The target is a DNA-binding transcriptional regulator of the ArsR family.

Target sequence: MVEQEPDDLDLDAVFQALSHPIRRSILEQLTDGPESVSDLAEPHDVSLPAISKHLRVLEDAGLIDVTKDGTVRRCHLDAVPLSAAFGWLTQYRVFWEDRLDALANHLENENQ

Starting nanobody sequence, numbered sequentially like the target: EVQLVESGGGLVQPGGSLTLSCAASGSIHGILLMAWYRQAPGKKRELVAEIFAHGEIRYMDSVKGRFTISRDNAKNSVYLQMNSLRAEDTAVYYCAAITLSNETFAKEHWGQGTLVTVSS

This is the structural model for those sequences.
Amino acid sequence: MVEQEPDDLDLDAVFQALSHPIRRSILEQLTDGPESVSDLAEPHDVSLPAISKHLRVLEDAGLIDVTKDGTVRRCHLDAVPLSAAFGWLTQYRVFWEDRLDALANHLENENQ
Amino acid sequence: EVQLVESGGGLVQPGGSLTLSCAASGSIHGILLMAWYRQAPGKKRELVAEIFAHGEIRYMDSVKGRFTISRDNAKNSVYLQMNSLRAEDTAVYYCAAITLSNETFAKEHWGQGTLVTVSS
Repeated sequence: MVEQEPDDLDLDAVFQALSHPIRRSILEQLTDGPESVSDLAEPHDVSLPAISKHLRVLEDAGLIDVTKDGTVRRCHLDAVPLSAAFGWLTQYRVFWEDRLDALANHLENENQ
Repeated sequence: EVQLVESGGGLVQPGGSLTLSCAASGSIHGILLMAWYRQAPGKKRELVAEIFAHGEIRYMDSVKGRFTISRDNAKNSVYLQMNSLRAEDTAVYYCAAITLSNETFAKEHWGQGTLVTVSS
């Protein structure tokens, strides 16, 4: 019974956070599990203050959580706000998929 | 990589009930939703129900009121409770997950399927 309510999410902040390629790359890196700030910075040719600013934007949007693992800060992906954005973008997907499937079937039958 | 394992399929009489289970493992942190699809012989695979990480649930019209999707986050599992089963519900049921992908925005992952047969 434990689940997050949709009205706790700020879609504007999520889409704003997604509008930068470094931030999208950071999120993809985290799909495999938590990573340290230094590991997240390594693939990008930017300063540590620049990476920290990106991480702050992601954290403020609720897309990552930062914890301490000993003396190291680690970032964890939180997919919940991404799921809300995905749901908003695809809310009529089932409806349109049915109509597109019917058209595709029609075209395939005529080509036979 | 996300791995999905379904269970709970079987033979049931019309009007009966059945519960399907799907356990997710691997790169689960980026899962945006989990879903059940089904495919009857000779027909296209169709979405039955989905549950989003943020909690939203969607059903196809023909199963509304009869099927319930639910989630156990501690086990990274989703369930499909199927009640008032009909012959037309006979199909292979597939668990699916949608994950974040920077390259394509979203990526689909599929289980191997579990057969549900509704027959007198």

The structures and effects on binding described here are a prediction model's best guesses, and none was measured.

## Variant 1: p.Leu32Ser and p.Gly55Asn

In the starting design, the first template, CDR1 Leu32 lay against target Leu82, Ser83 and Phe86, its backbone hydrogen-bonded to Ser83. CDR2 Gly55 had no steady contact. Following both mutations, the binder was predicted to bind far less tightly, with no reliable pose. Lost hydrophobic packing is a plausible cause, but the glycine replacement could also have contributed.

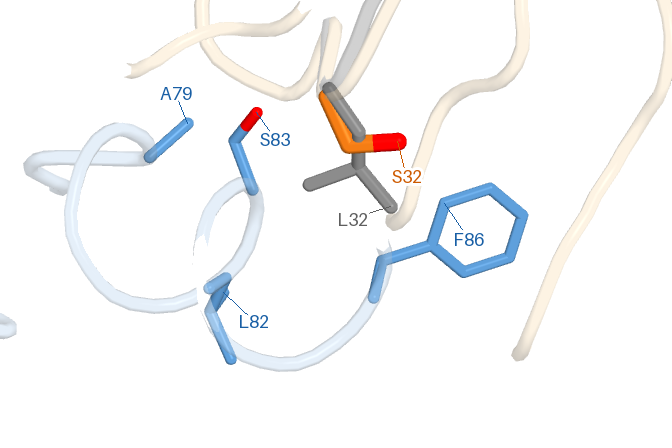
Mutation p.Leu32Ser laid onto the template's pose, with the old side chain gray, the new one orange, and target Leu82, Ser83 and Phe86 blue. Only one of the repeated predictions is pictured each time, with dashes for its possible hydrogen bonds; a bond that most other predictions lack is treated as absent in the text.

## Variant 2: p.Arg58Asn and p.Asn102Tyr

CDR2 Arg58 hydrogen-bonded to the backbone of target Gly87, close to the like-charged target Arg93. CDR3 Asn102 touched target Arg24 and bonded through its backbone to target Glu28. Per the model, binding moved neither up nor down, so the template stayed.

Tyr102 added packing with target Pro21, Ser25 and Glu28, while Asn58 made no steady contact and binder Glu50 lost its salt bridge to target Arg93. Gains and losses may have cancelled.

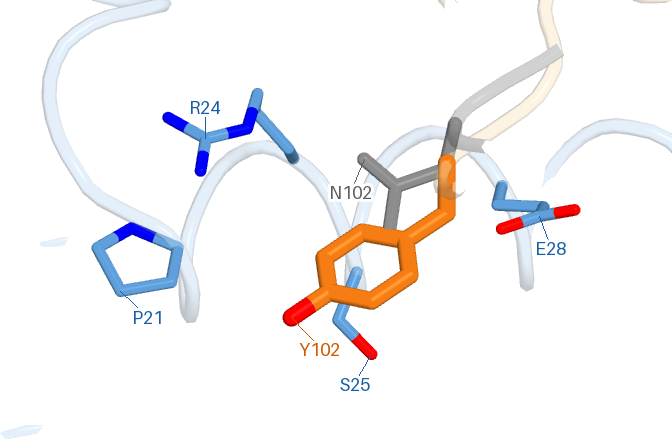
Mutation p.Asn102Tyr with target Pro21, Arg24, Ser25 and Glu28.

## Variant 3: p.Gly55Leu

Gly55, the CDR2 residue without a steady partner, was now mutated alone. With leucine there, predicted binding was greatly reduced, and no convincing pose emerged. Contacts do not explain this; the loop may need a backbone geometry that favors glycine.

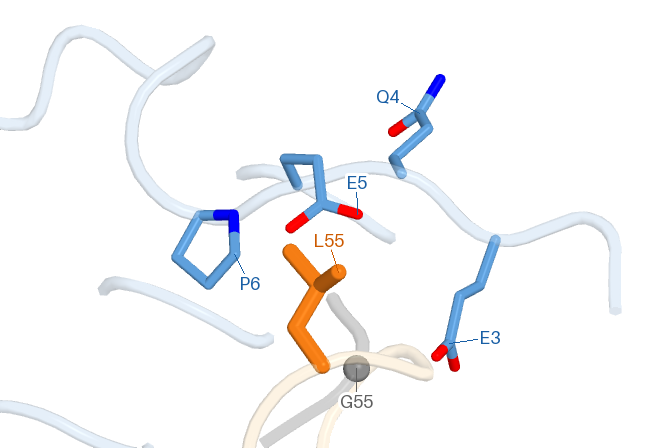
Mutation p.Gly55Leu on the template's pose, with target Glu3 through Pro6.

## Variant 4: p.His54Tyr and p.Asn102Tyr

CDR2 His54 packed and hydrogen-bonded with target Ser83 and Ala84, while CDR3 Asn102 met target Arg24 and Glu28. The model's guess was that this pair weakened binding severely, leaving the pose uncertain. Since Tyr102 was tolerated in variant 2, I suspect the larger ring at 54 could not reproduce histidine's hydrogen bonds.

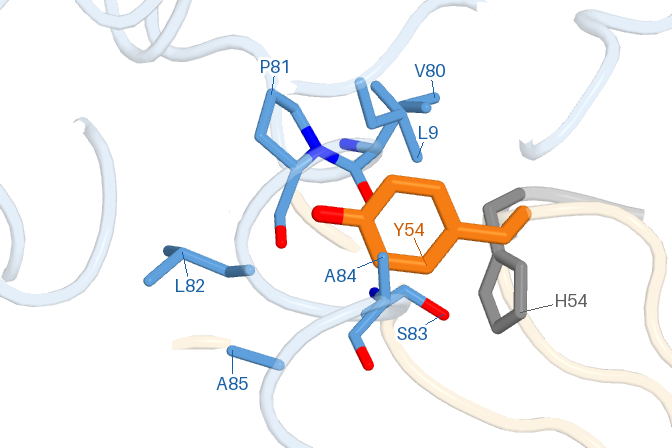
Mutation p.His54Tyr on the template's pose, with target Val80, Ser83 and Ala84.

## Variant 5: p.Leu32Glu

Glutamate replaced the CDR1 leucine resting on target Leu82, Ser83 and Phe86. The binder's modelled hold loosened sharply, and no dependable pose remained. Burying a carboxylate against leucine and phenylalanine was probably too costly.

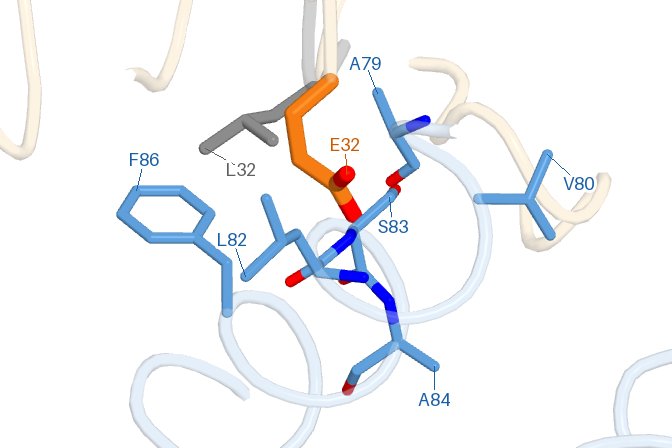
Mutation p.Leu32Glu on the template's pose, with target Leu82, Ser83 and Phe86.

## Variant 6: p.Asn102Ala

This mutation trimmed the CDR3 asparagine beside target Arg24 and Glu28. The target was predicted to find this binder a tighter partner, and it became the template.

Ala102 packed against both target residues and hydrogen-bonded to each through its backbone, although binder Phe105 lost target Leu89. The small side chain may have let the main chain settle more favorably against the helix.

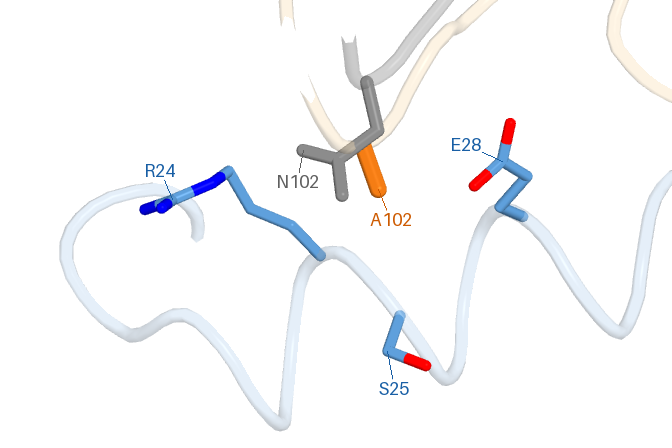
Mutation p.Asn102Ala with target Arg24, Ser25 and Glu28.

## Variant 7: p.Glu50Gly and p.Ile98Leu

CDR2 Glu50 formed a salt bridge with target Arg93, and CDR3 Ile98 leaned on target Phe86. Following these mutations, the binder was expected to bind far less tightly than the template.

Neither new residue made steady contact, and binder Leu33 and Ala106 also came off target Phe86. Loosened packing around that ring probably mattered, though neither mutation was tested alone.

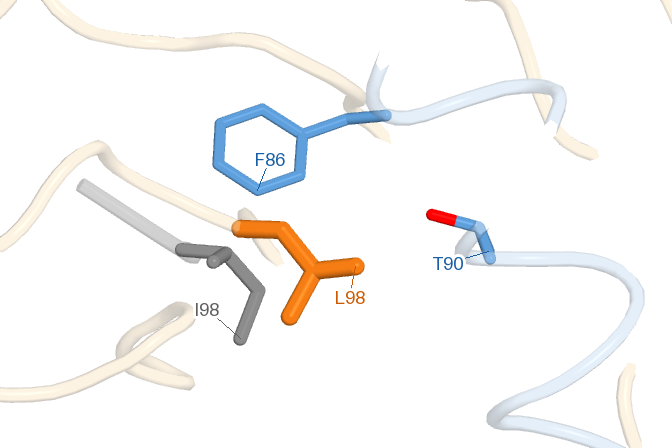
Mutation p.Ile98Leu with target Phe86 and Thr90.

## Variant 8: p.Phe52Ile and p.Ser101Glu

CDR2 Phe52 covered target Gly87, and CDR3 Ser101 just grazed target Glu28. Per the model, binding moved steeply downward, without a trustworthy pose. Isoleucine may fit poorly over the flat glycine surface, or the new glutamate may repel target Glu28; this variant cannot separate the two.

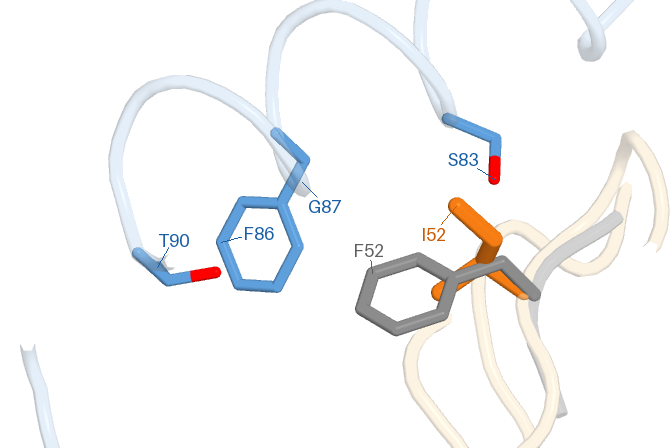
Mutation p.Phe52Ile on the template's pose, with target Phe86 and Gly87.

## Variant 9: p.His54Pro

CDR2 His54 hydrogen-bonded to target Ser83 through both side chain and backbone, and also to the backbone of target Ala84. With proline in place, predicted binding was greatly reduced and the pose unresolved. Proline lacks both the imidazole and a backbone NH, so it presumably dismantled this network.

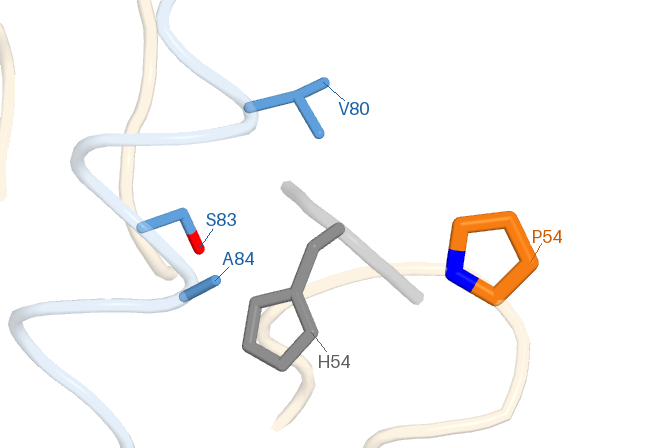
Mutation p.His54Pro on the template's pose, with target Val80, Ser83 and Ala84.

## Variant 10: p.His29Val

CDR1 His29 lay along target Thr31, Asp32 and Gly33, sharing a main-chain hydrogen bond with Thr31. The model suggested that valine weakened binding greatly.

Val29 kept only the packing on target Thr31. The pose shifted, and binder Ser27 lost target Thr31 and Asp32. A short, branched side chain probably could not span this helix end.

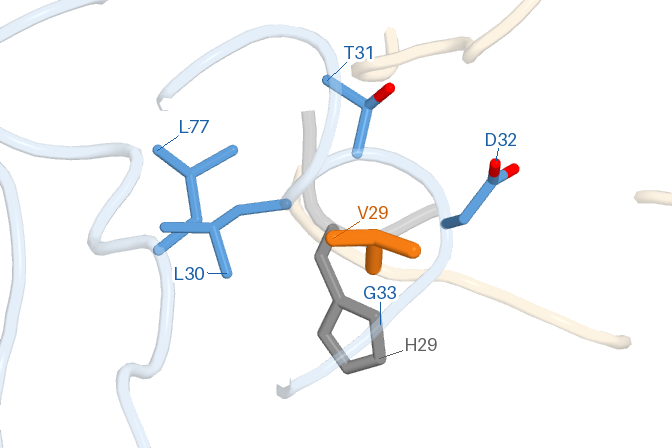
Mutation p.His29Val with target Thr31, Asp32 and Gly33.

## Variant 11: p.Gly30Ala

CDR1 Gly30 only brushed target Thr31 and Leu77. With alanine present, the predicted hold loosened.

Ala30 made little contact, but the pose shifted, costing binder His29 its main-chain bond with target Thr31 and binder Ala102 its bond to target Arg24. Even a methyl group apparently changed how the loop sat.

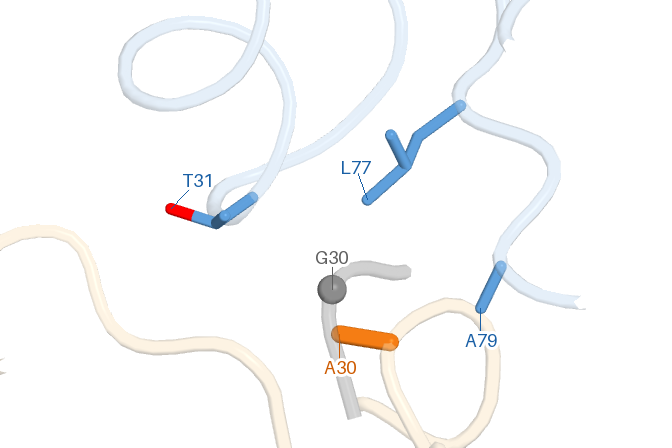
Mutation p.Gly30Ala with target Thr31, Leu77 and Ala79.

## Variant 12: p.Ser27Thr

CDR1 Ser27 touched target Thr31 and hydrogen-bonded to target Asp32. With threonine engineered in, the binder was a far looser partner in the prediction.

Thr27 had no steady contact, the pose moved, and binder His29 lost its main-chain bond. Threonine retains the hydroxyl, so its extra methyl was the likely obstacle.

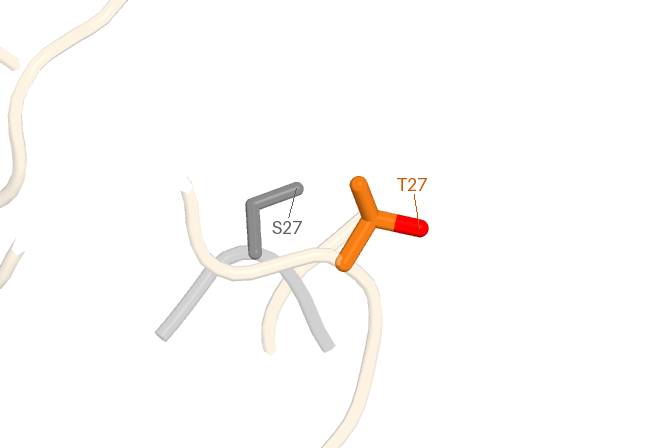
Mutation p.Ser27Thr, with the template laid onto the new pose and no target residue near enough to draw.

## Variant 13: p.Leu100Arg

CDR3 Leu100 nestled against target Leu27 and Leu82. Following the change to arginine, the binder was predicted to bind far less tightly and could not be placed reliably. This hydrophobic patch probably offered nothing to compensate a buried charge.

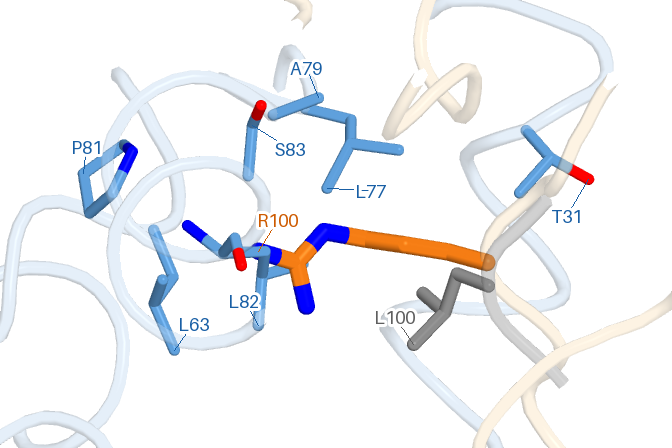
Mutation p.Leu100Arg on the template's pose, with target Thr31, Leu77 and Leu82.

## Variant 14: p.Leu32Phe and p.Phe105Glu

CDR1 Leu32 contacted target Leu82, Ser83 and Phe86, while CDR3 Phe105 touched target Leu18. Computed binding moved far downward, with no credible pose. Crowding at 32, a charge on hydrophobic surface at 105, or both could be responsible.

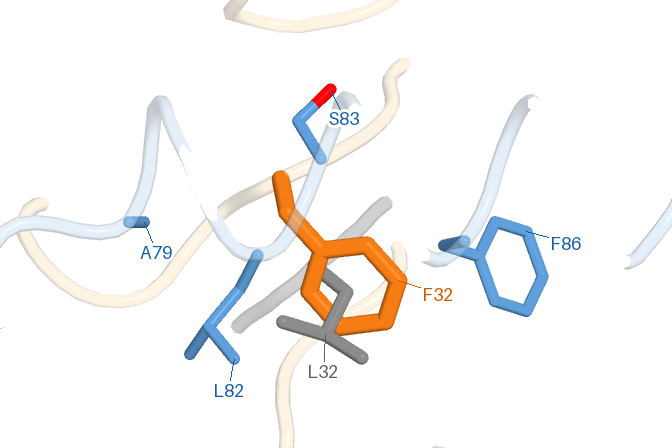
Mutation p.Leu32Phe with target Leu82, Ser83 and Phe86.

## Variant 15: p.Ser27His and p.Arg58Asn

Binder Ser27 hydrogen-bonded to target Asp32, and binder Arg58 to target Gly87. With both mutated, predicted binding was greatly reduced.

His27 scarcely reached target Asp32, Asn58 had no steady partner, and binder Ala102 lost its bond to target Arg24. Given variants 2 and 12, bulk at 27 is the likelier cause.

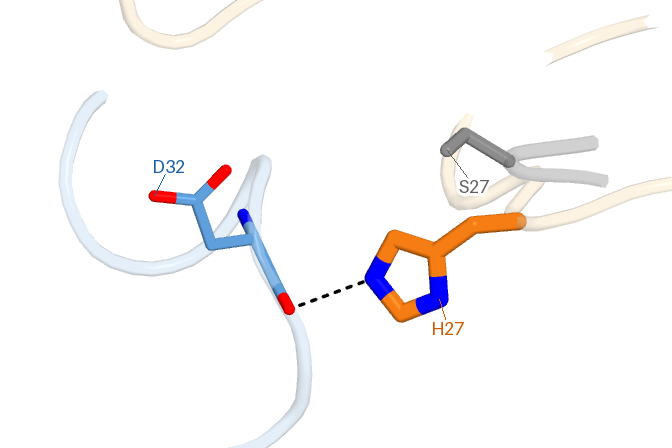
Mutation p.Ser27His near target Asp32, with the template laid onto the new pose.

## Variant 16: p.Arg58Asn and p.Leu100Phe

CDR2 Arg58 bonded to target Gly87 near target Arg93, and CDR3 Leu100 sat on target Leu27 and Leu82. The model's guess was that the pair strengthened binding, and both joined Ala102 in the template.

Phe100 kept leucine's partners and also reached target Leu18 and Arg24, while binder Phe105 regained target Leu89. Asn58 gave up the hydrogen bond but removed a like-charge pairing. Fuller hydrophobic packing is an attractive explanation, though neither mutation was isolated.

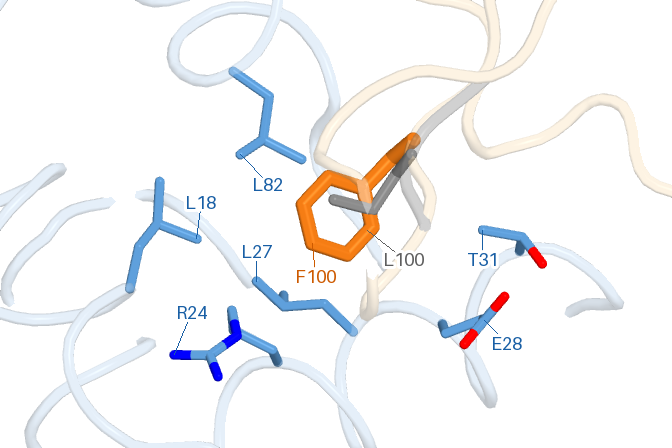
Mutation p.Leu100Phe with target Leu18, Arg24, Leu27 and Leu82.

## Variant 17: p.Gly30Arg

CDR1 Gly30 skimmed target Thr31, Leu77 and Ala79. With arginine present, the modelled hold loosened greatly.

Arg30 packed and hydrogen-bonded with target Thr31, but binder His29 rearranged, losing its main-chain bond and its contact with target Gly33. As with alanine, disturbing the loop seemingly outweighed any new contacts.

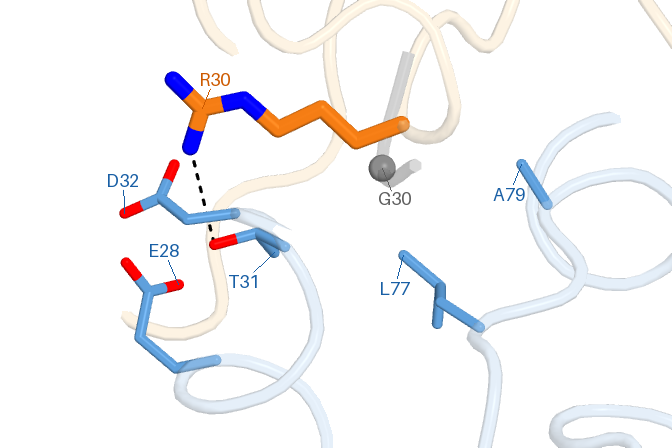
Mutation p.Gly30Arg with target Thr31, Leu77 and Ala79.

## Variant 18: p.Ala102Lys

CDR3 Ala102 held target Arg24 and Glu28 through packing and backbone hydrogen bonds. With lysine engineered in, the binder was predicted to be an essentially unchanged partner, and the template kept alanine.

Lys102 gained a salt bridge to target Glu28 and contact with target Ser25, but lost the bond to target Arg24, perhaps an even trade.

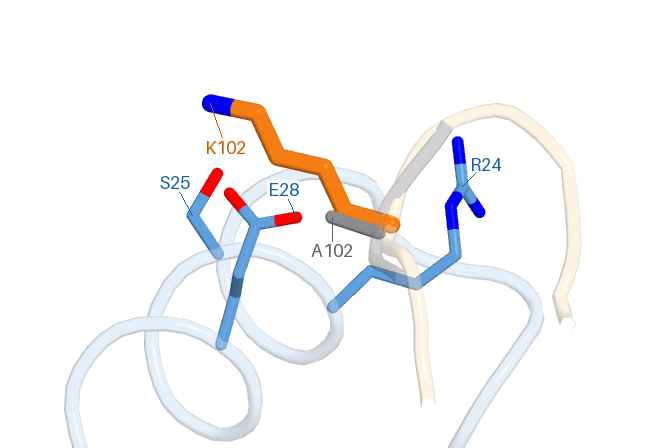
Mutation p.Ala102Lys with target Arg24, Ser25 and Glu28.

## Variant 19: p.His29Tyr and p.Ala106Gly

CDR1 His29 rested on target Thr31 and Gly33, and CDR3 Ala106 on target Phe86. Following these mutations, the binder was expected to bind about as tightly as the template, which was retained.

Tyr29 preserved histidine's contacts and added target Asp32, while Gly106 hardly touched target Phe86. Another flat ring therefore seems acceptable at 29, although opposing effects could be hidden.

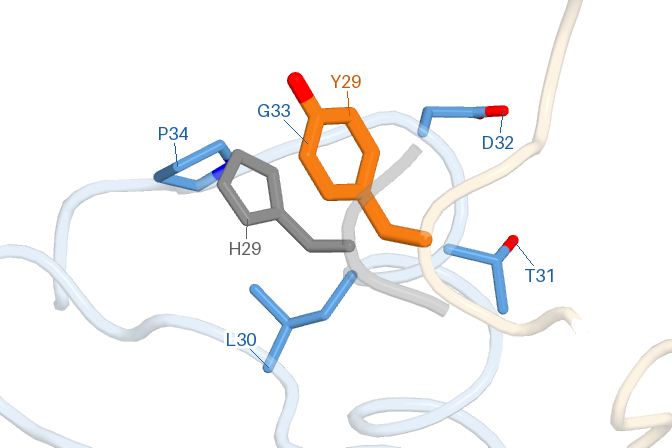
Mutation p.His29Tyr with target Thr31, Asp32 and Gly33.

## What this target wants

The best design was variant 16, carrying p.Arg58Asn, p.Leu100Phe and p.Asn102Ala, and it was predicted to bind far better than the start.

Final sequence: EVQLVESGGGLVQPGGSLTLSCAASGSIHGILLMAWYRQAPGKKRELVAEIFAHGEINYMDSVKGRFTISRDNAKNSVYLQMNSLRAEDTAVYYCAAITFSAETFAKEHWGQGTLVTVSS

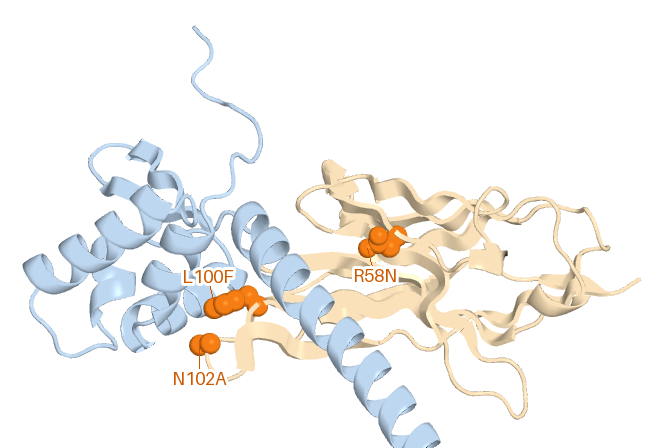
The final complex, with the target pale blue, the binder pale orange, and side chains that differ from the start as orange spheres.

The predictions favor hydrophobic cover for target Phe86, supplied by binder Leu32, Leu33, Phe52, Ile98, Phe105 and Ala106, together with phenylalanine at binder position 100 against target Leu18, Leu27 and Leu82.

Around this core, they favor well-placed hydrogen bonds: binder His54 at target Ser83 and Ala84, binder Ser27 at target Asp32, and histidine or tyrosine at binder position 29, its backbone paired with target Thr31. Binder position 102 tolerated varied side chains but did best as alanine, and the hydrogen bond from binder Arg58 appeared dispensable.

They argue against charged residues at binder positions 32 and 100, anything larger than serine at 27, valine at 29, and replacing His54, Gly30 or Gly55, even though those glycines made almost no contact with the target.